# Fitting an antibody to the hydrophobic and charged surface of a resolvase domain

This site posed a mixed chemical problem: exposed leucines and aromatic rings lay among aspartates, a glutamate and arginines. Covering hydrophobic surface is generally favorable, but stripping water from the charges beside it is costly unless they find new partners. The target was a resolvase N-terminal domain protein from Lysobacter, and the binder was an antibody Fv.

Target sequence: MDPFIIPPTDPREPLRIAMYCQTLWADTDFIGYQKTVITDTLRRCADVPPVLSTYIDNGYCANTQIRPDFQRLLLDVAARKIDVIAVCDWGRLATTDADMGQLLRFFYQHDTLVIECKTTPARLVLLAA

Starting Fv: VH: QVQLQQSGPELVRPGVSVKISCKGSGHSFLFRRIHWVRQSHVKSLEWIGVIAPFNGIPNYNQRFKGKATMTVDKSSSTAYLELARLTSEDSAIYYCSRPGSGGLRGRAYWGQGTTLTVSS VL: DIMLTQSPLSLPVSLGDQASISCRSSQGLSDSFGINLLEWYLQKPGQSPKLLIYKASNRASGVPDRFSGSGSGTDFILKISRVEAEDLGVYYCFQTFGLPPTFGGGTKLEIK

The predicted pose of the binder on its target:
């Protein structure tokens, strides 16, 4: 299996990546694990790091709107500050296919991609037709 | 600097297929969606579809399913639009673009256009 | 499909005039954050369309401040405060709220 390689970012036009980490129960180790999985995936780009912004909801249910950093992430996406959202797995963003579909529609409308980093290579999370 | 360079004009007979290319500058190519749009005298601007170069998965306007096939070659940073079973109604200028570019600096990039003429 | 209706179809002006171009959508274009997913493009003769305005009111990089976009929901306006020769061409609105995204029919800005 060929390794996933994130292409280098143009220094004059940086790729802006949001790292989103979430746990249902407060768990600093699991947040650390998610950060490691995402940053290891992103390091395989090698030469020019993206502009990385970090969003963490430690101990918040992914099926509610009361995730402070997720709300901040959504506002930053609407402000067109984010090119790519990187998560360990899409379950960090939503707990049902219907909720994830609504999020992906929103991200698509704001020209934002979502990648899952738990696999090698990382996978683009897609809007179902 | 990101530029979209398209292949040259095509003059073809009805019933054949044509493949139009759109070459990007590789640095952010994989992480930005590429749109295809055509412009004719009759219907003006029409959105054909979009492809995510990261994994090569396209989404088509239903009106162009079966007519258009979008692909990407990641190694050459090139997107392709193939048009099948051409008729005179397919005569148009075809553009690749990234309309409504997001981000702090707000950008859109358009290829120079590829004129397709399908002779009657 | 969402229909975008532009008016006028042709807008003759003198250089230095203010110009206003309307785009009306068959459906509201606002997302759940109140963001209007409408863009404005200028196409000069023999050129590709050039992005002027995104999110109804945000100027794209390099676009002069004499261009402004406004409106919400279904009704949108592009204004040019002082028309210059380089502003002549065909203006299109474009919505990305619905699938498929669709263009307006165009408004030609031309000299009287």
């Amino acid at each position: 299996m060929d390794p996933f390689i994130i292409p280098p970012t143009d220094p004059r036009e940086p790729l802006r990546i949001a790292m989103y980490c979430q746990t249902l129960w407060a768990d600093t180790d699991f947040i650390g694990y998610q950060k490691t999985v995402i940053t290891d995936t992103l390091r395989r780009c090698a030469d020019v790091p993206p502009v990385l912004s970090t969003y963490i909801d430690n101990g918040y249910c992914a099926n509610t709107q009361i995730r402070p950093d997720f709300q901040r992430l959504l506002l930053d996406v609407a402000a067109r500050k984010i090119d790519v959202i990187a998560v360990c797995d899409w379950g960090r963003l939503a707990t049902t296919d219907a909720d994830m579909g609504q999020l992906l529609r929103f991200f698509y409308q704001h020209d934002t991609l979502v990648i899952e980093c738990k696999t090698t290579p990382a996978r683009l999370v897609l809007l179902a037709a | 600097q990101v530029q979209l360079q398209q292949s040259g004009p095509e003059l073809v007979r009805p019933g054949v297929s044509v493949k139009i290319s759109c070459k990007g500058s590789g640095h952010s190519f994989l992480f930005r969606r590429i749109h295809w749009v055509r412009q004719s005298h009759v219907k003006s601007l029409e959105w054909i579809g979009v492809i995510a170069p990261f994994n090569g998965i396209p989404n088509y306007n239903q009106r162009f399913k079966g007519k258009a096939t979008m692909t990407v070659d990641k190694s050459s940073s090139t997107a392709y639009l193939e048009l099948a079973r051409l008729t005179s109604e397919d005569s148009a200028i075809y553009y690749c673009s990234r309309p409504g570019s997001g981000g702090l600096r707000g950008r859109a990039y358009w290829g120079q256009g590829t004129t397709l003429t399908v002779s009657s | 499909d969402i229909m975008l209706t532009q008016s006028p179809l042709s807008l003759p002006v003198s250089l230095g005039d203010q110009a206003s171009i309307s785009c009306r959508s068959s459906q509201g274009l606002s997302d759940s954050f109140g963001i209007n997913l409408l863009e404005w493009y200028l196409q000069k003769p023999g050129q590709s369309p050039k992005l002027l305005i995104y999110k109804a009111s945000n100027r794209a990089s390099g676009v002069p401040d004499r261009f402004s976009g406004s409106g919400s929901g279904t009704d949108f306006i592009l204004k040019i405060s002082r028309v210059e020769a380089e502003d002549l061409g065909v203006y299109y609105c474009f919505q990305t709220f619905g699938l498929p995204p669709t263009f307006g029919g165009g408004t030609k800005l031309e000299i009287k």

All structures and changes in binding described here were predicted, and none was measured. H: and L: mark the antibody's heavy and light chains, and residues without a prefix belong to the target. Numbering is sequential along each chain. Each variant was compared with the parent sequence, meaning the best design up to that point.

## CDR-L1 and the helical patch around Phe106

The first variant, L:p.Phe33Tyr, added a hydroxyl to a ring that rested against Leu74, Leu75 and Phe106. Predicted binding was sharply reduced, and the complex could no longer be modelled with confidence. A plausible reason was that the hydroxyl brought extra length and an unsatisfied polar group into a hydrophobic patch.

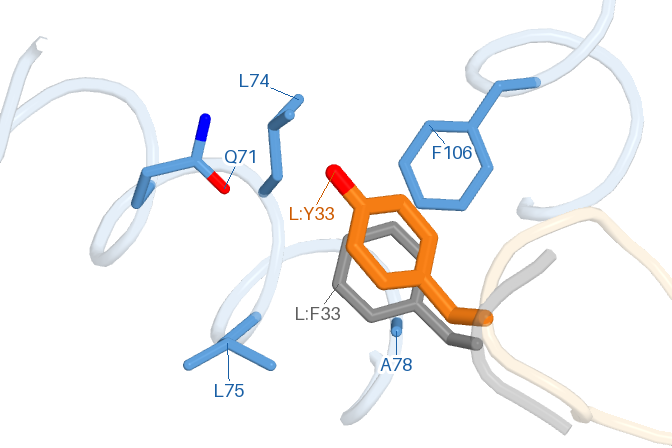
L:p.Phe33Tyr, with the old side chain in gray, the new one in orange, and the target's Gln71, Leu74, Leu75, Ala78 and Phe106 in blue. Each close-up shows one of several predicted models, with close polar atoms joined by dashes; the description keeps to bonds found in a majority of the models.

Next door, L:p.Ser32Leu replaced a serine that had no lasting contact with the target. This improved predicted binding, and the variant became the parent sequence. The leucine lay against Phe106, as did L:Asp31 now, while farther away the H:Ser101 backbone gained a hydrogen bond to Glu13. Fuller coverage of the Phe106 ring probably explained the gain.

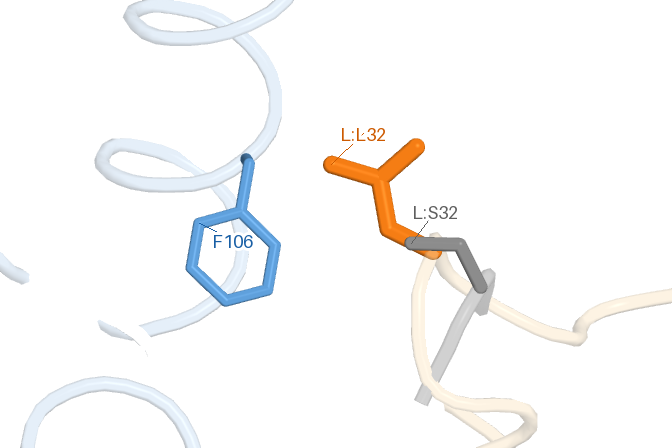
L:p.Ser32Leu beside the target's Phe106.

## The hydrophobic contacts at Leu15, Tyr108 and Leu124

H:p.Phe31Arg + L:p.Leu99Tyr changed a phenylalanine that covered Leu15 and Val84 and a leucine that leaned on Tyr108. The pair greatly reduced predicted binding and left no reliable docking arrangement. Arginine may have put a charge on nonpolar surface, or tyrosine may have crowded Tyr108, but the effects could not be separated.

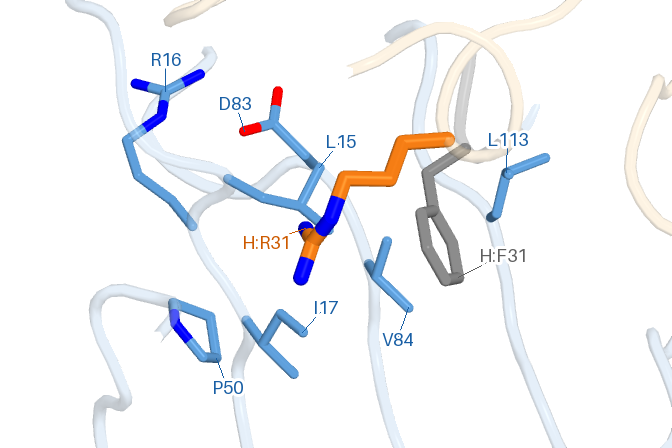
H:p.Phe31Arg, overlaid on the parent's pose, among target residues including Leu15, Arg16, Asp83, Val84 and Leu113.

In CDR-H2, H:p.Asn55Ser shortened a side chain that touched Leu124. Predicted binding was strongly reduced. The antibody could not be placed confidently, and the modest original contact did not explain so large an effect.

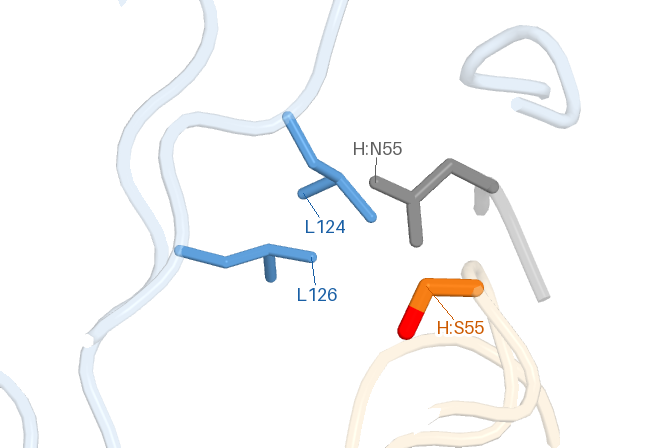
H:p.Asn55Ser with the target's Leu124 and Leu126.

## CDR-H3, CDR-L1 and the polar surface near Asp111

H:p.Gly102Tyr + H:p.Leu104Asp altered a glycine that grazed Arg16, Arg80 and Asp83, along with a leucine that had no steady partner in this parent. The result was a large reduction in predicted binding. The antibody shifted, with H:Tyr102 against Tyr108 and Asp111 and with H:Asp104 near the similarly charged Glu13. H:Arg33 gained a salt bridge to Asp111, but H:Arg32 came close to the positive Arg16, and contacts made by H:Phe54, H:Pro99 and H:Ser101 were lost. Charge repulsion and new bulk in the loop could both have contributed.

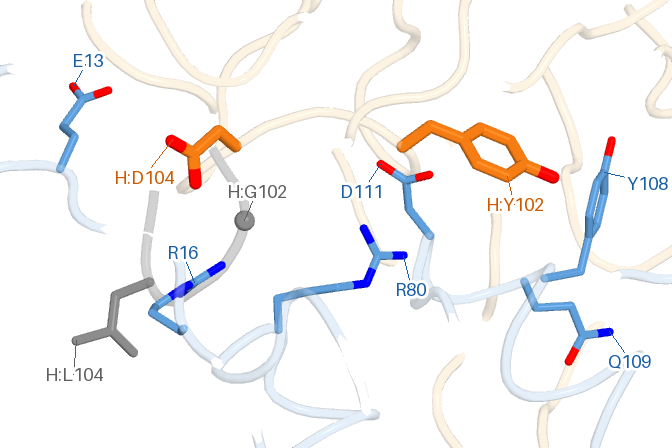
H:p.Gly102Tyr + H:p.Leu104Asp, with the parent overlaid on the new pose, near target residues including Glu13, Arg16, Tyr108 and Asp111.

L:p.Leu37Arg put a long, charged side chain where leucine had sat against Gln109. Predicted binding was reduced by a wide margin, and no dependable model of the complex emerged. Although Gln109 was polar, the space beside it may have offered neither the room nor the countercharge that arginine needed.

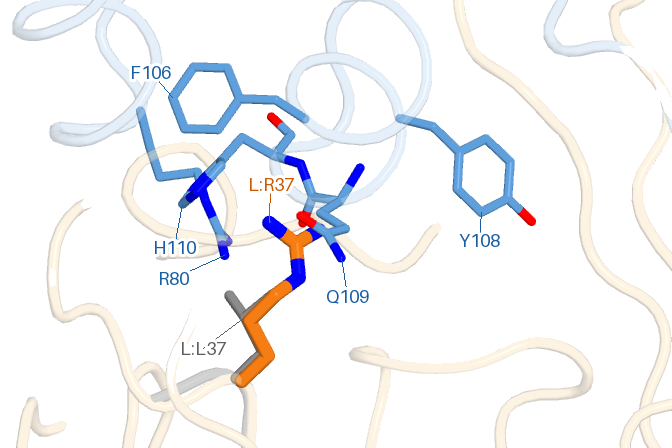
L:p.Leu37Arg, overlaid on the parent's pose, with the target's Arg80, Phe106, Tyr108, Gln109 and His110.

The next variant was H:p.Pro99Tyr + L:p.Phe33Leu + L:p.Thr96Val. The proline had touched Asp111, the phenylalanine had covered Leu74, Leu75 and Phe106, and the threonine had only brushed Gln109. Predicted binding was improved, and all three edits entered the parent sequence.

L:Leu33 kept the ring's partners, so this patch did not require an aromatic residue. H:Tyr99 made only glancing contact with Arg80, as did L:Val96 with Gln109. H:Arg33 gained a salt bridge to Asp111, while H:Ser101 lost its packing against Glu13 and L:Ile35 left Ala78 and His110. The loops may have settled into a better fit, but no single edit could be credited.

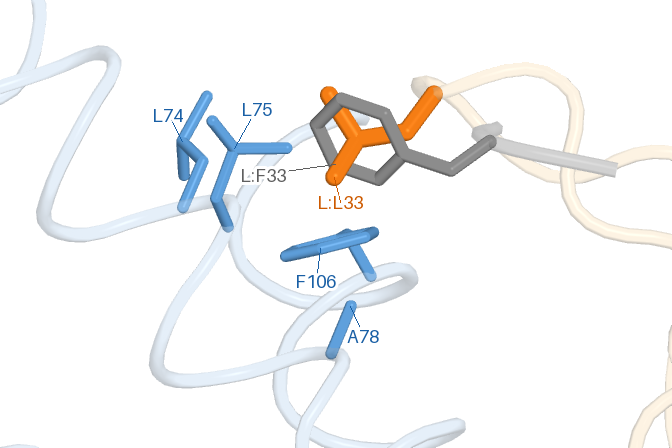
L:p.Phe33Leu with the target's Leu74, Leu75, Ala78 and Phe106.

## The Asp83 and Asp111 pair and the light-chain loops

H:p.Arg32Ser + L:p.Gly98Arg removed an arginine that formed salt bridges with Asp83 and Asp111, hydrogen-bonded to the Asp111 backbone and lay near Arg16. The glycine had scarcely reached Arg105. Predicted binding was severely reduced, with no trustworthy placement of the antibody. Lost salt bridges were one possible cause, and a bulky positive residue near Arg105 was another.

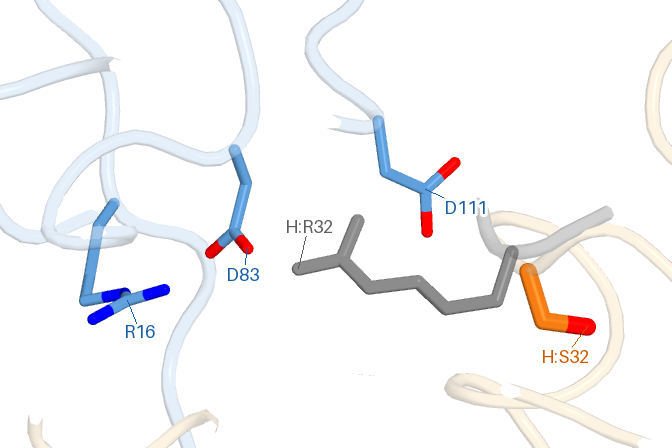
H:p.Arg32Ser, overlaid on the parent's pose, with the target's Arg16, Asp83 and Asp111.

L:p.Leu33Arg replaced the leucine nestled against Leu74, Leu75 and Phe106. This edit greatly reduced predicted binding, and the modelled arrangement was too uncertain to interpret. As with tyrosine at this position, the likely problem was a polar group facing hydrocarbon, this time with a full charge.

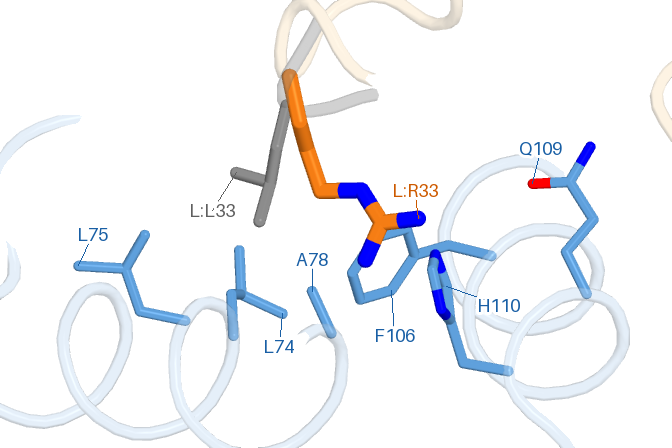
L:p.Leu33Arg, overlaid on the parent's pose, among target residues including Leu74, Leu75, Phe106 and His110.

H:p.Arg32Tyr + H:p.Gly102Gln + H:p.Leu104Arg changed the arginine bridging Asp83 and Asp111, the glycine skimming Arg16 and Asp83, and a leucine that by now rested on Glu13. Predicted binding was essentially unchanged, so the parent sequence was kept. In a shifted pose, H:Tyr32 lightly touched Glu13 and Asp83, H:Gln102 lay against Arg16, and H:Arg104 found no stable partner. The salt bridges from H:32 were thus dispensable in this combination, perhaps because the new packing and reduced repulsion from Arg16 compensated.

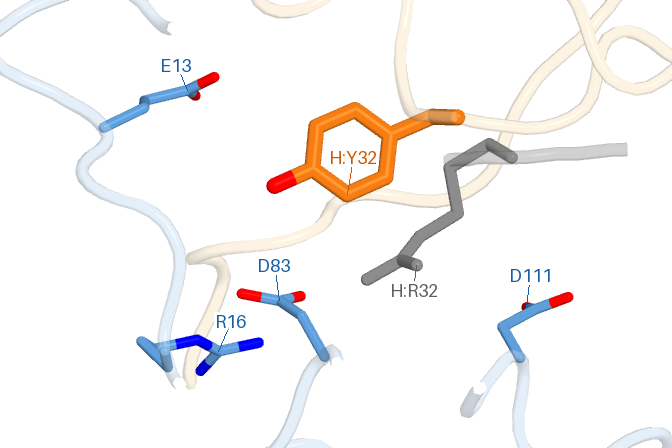
H:p.Arg32Tyr with the target's Glu13, Arg16, Asp83 and Asp111.

H:p.Arg32Lys + L:p.Phe97Leu exchanged the same bridging arginine for another cation and replaced a phenylalanine whose backbone hydrogen-bonded to Arg105 and Gln109. Predicted binding was improved, and both edits were carried forward.

H:Lys32 kept the salt bridges to Asp83 and Asp111, without the backbone hydrogen bond or the close approach to Arg16. L:Leu97 retained the bond to Gln109 only. H:Arg33 traded its Asp111 salt bridge for a hydrogen bond to the Thr112 backbone, H:Ser101 bonded to the Glu13 backbone, and L:Ile35 returned to Ala78. Lysine may have paired with the acids at a lower cost in repulsion, although its effect was not isolated.

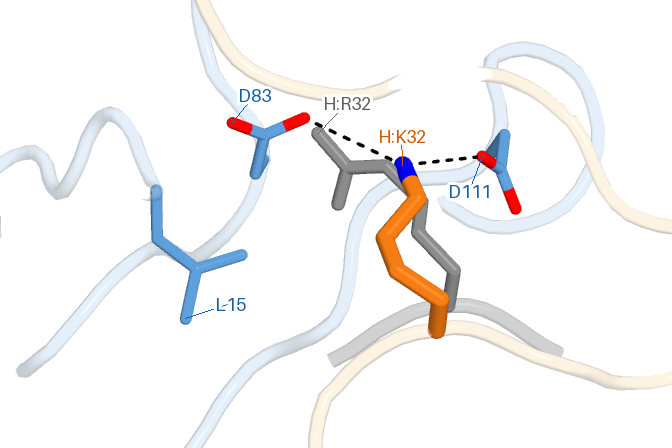
H:p.Arg32Lys, with the parent overlaid on the new pose, beside the target's Leu15, Asp83 and Asp111.

## The stretch from Leu74 to Arg80

H:p.Gly106Phe added a ring at a CDR-H3 position that had no persistent target contact. Predicted binding was reduced, even though the phenylalanine lay against Arg80 and L:Glu39 gained a salt bridge to that residue. These contacts did not account for the result. Possibly the loop depended on glycine's small size or backbone freedom.

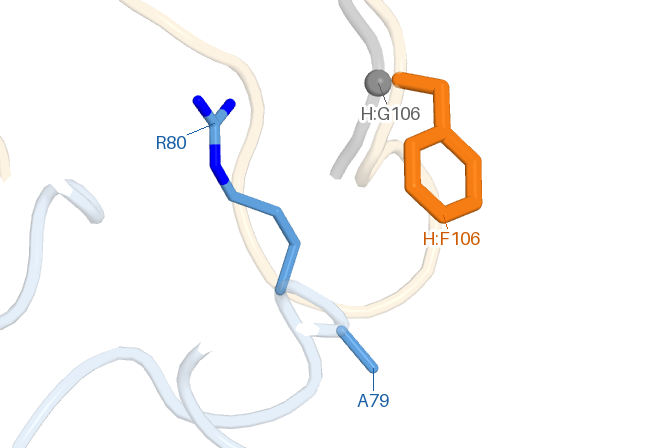
H:p.Gly106Phe beside the target's Ala79 and Arg80.

L:p.Leu33Thr placed a shorter, partly polar side chain where leucine now touched Leu74 and Phe106. A steep reduction in predicted binding followed. Threonine reached only Phe106. Elsewhere, H:Arg33 regained Asp111 but lost Thr112 and Leu113, and H:Phe54 lost Ile115. Together with the tyrosine and arginine variants, this suggested that L:33 needed a fully nonpolar side chain long enough to span the patch.

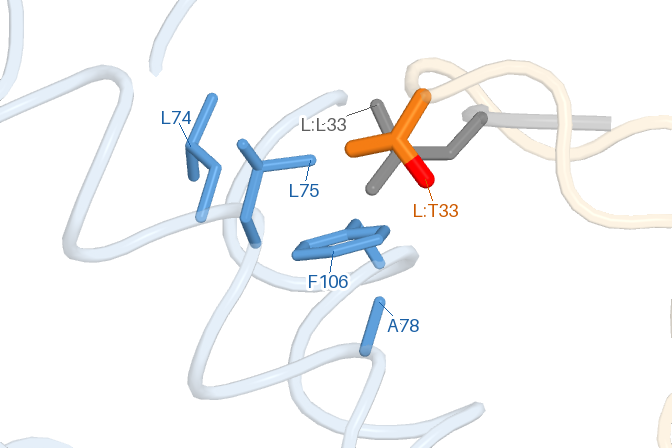
L:p.Leu33Thr with the target's Leu74, Leu75, Ala78 and Phe106.

## CDR-H2 and the leucines around Leu124

H:p.Ala52Ile enlarged an alanine that only just reached Leu124. The edit improved predicted binding and joined the parent sequence. Isoleucine contacted both Leu113 and Leu124, probably filling hydrophobic space that alanine had left open. H:Arg33 recovered its salt bridge to Asp111, while H:Val50 lost Tyr108, H:Phe54 lost Ile115, and H:Ser101 lost its bond to the Glu13 backbone.

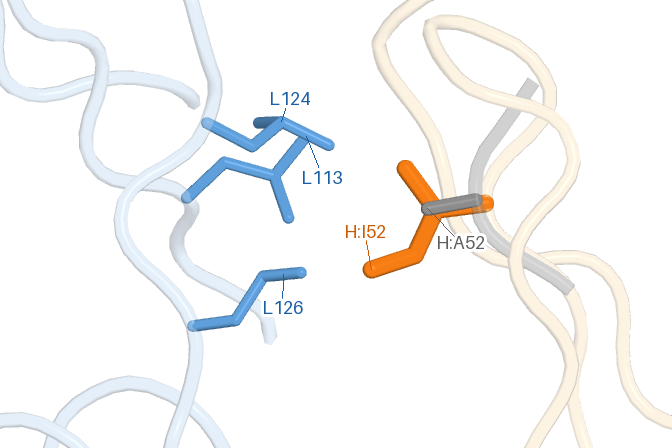
H:p.Ala52Ile with the target's Leu113, Leu124 and Leu126.

H:p.Asn55Ser + H:p.Leu104Gly trimmed the asparagine beside Leu124 and the leucine lying on Glu13. Predicted binding was about unchanged, and neither edit was kept. H:Ser55 still touched Leu124, H:Gly104 formed a backbone-to-backbone hydrogen bond with Arg80, and H:Ser101 again bonded to the Glu13 backbone. The same serine had been very damaging on its own earlier, so either the glycine or the intervening edits apparently made it tolerable.

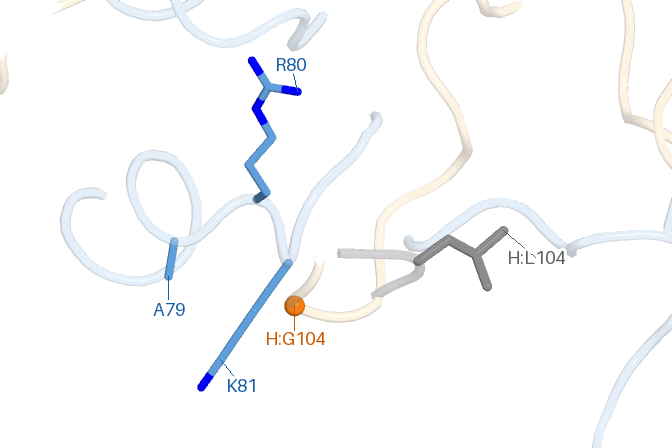
H:p.Leu104Gly, with the parent overlaid on the new pose, near the target's Ala79, Arg80 and Lys81.

H:p.Asn55Ala removed the amide from that same neighbor of Leu124. This left predicted binding effectively unchanged, and the parent sequence stayed. Alanine maintained the Leu124 contact, although H:Phe54 lost its own. In this background, the amide seemed to add little.

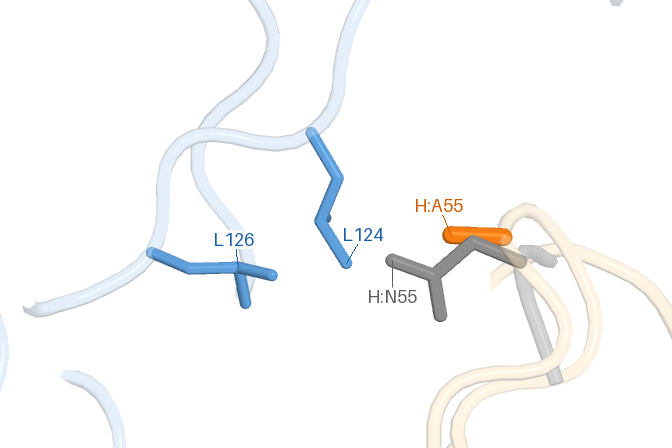
H:p.Asn55Ala with the target's Leu124 and Leu126.

## The interface as a whole

The best design carried H:p.Arg32Lys + H:p.Ala52Ile + H:p.Pro99Tyr + L:p.Ser32Leu + L:p.Phe33Leu + L:p.Thr96Val + L:p.Phe97Leu. Its predicted binding was greatly improved over the start, and its interface was modelled with confidence.

Final Fv: VH: QVQLQQSGPELVRPGVSVKISCKGSGHSFLFKRIHWVRQSHVKSLEWIGVIIPFNGIPNYNQRFKGKATMTVDKSSSTAYLELARLTSEDSAIYYCSRYGSGGLRGRAYWGQGTTLTVSS VL: DIMLTQSPLSLPVSLGDQASISCRSSQGLSDLLGINLLEWYLQKPGQSPKLLIYKASNRASGVPDRFSGSGSGTDFILKISRVEAEDLGVYYCFQVLGLPPTFGGGTKLEIK

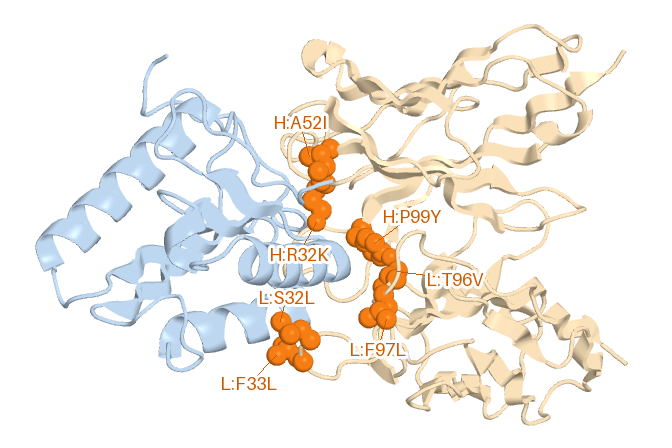
The final complex, with the target in pale blue, the antibody in pale orange, and side chains that differ from the start as orange spheres.

The predictions favored aliphatic side chains on the target's hydrophobic patches: leucines at L:32 and L:33 around Phe106 and Leu74, and isoleucine at H:52 against Leu113 and Leu124. Of these, L:Leu32 and H:Ile52 had the clearest support, since each improved predicted binding as a single edit. H:Phe31 on Leu15, Val84 and Leu113, H:Phe54 on Ala122 and Leu124, and L:Leu99 on Tyr108 extended the nonpolar contact.

On the charged surface, the favored design paired H:Lys32 with Asp83 and Asp111, H:Arg33 with Asp111, and H:Arg98 with Glu13. It also kept the CDR-H3 glycines, with H:Gly102 and H:Gly103 hydrogen-bonding to the target through their backbones.

The predictions argued against polar or charged groups at L:33, arginine at L:37 and phenylalanine at H:106. Arginine at H:31 or L:98 and aspartate at H:104, near Glu13, were also suspect, although each was seen only alongside another edit. Smaller residues at H:55 were tolerated only in the later background and offered no predicted gain.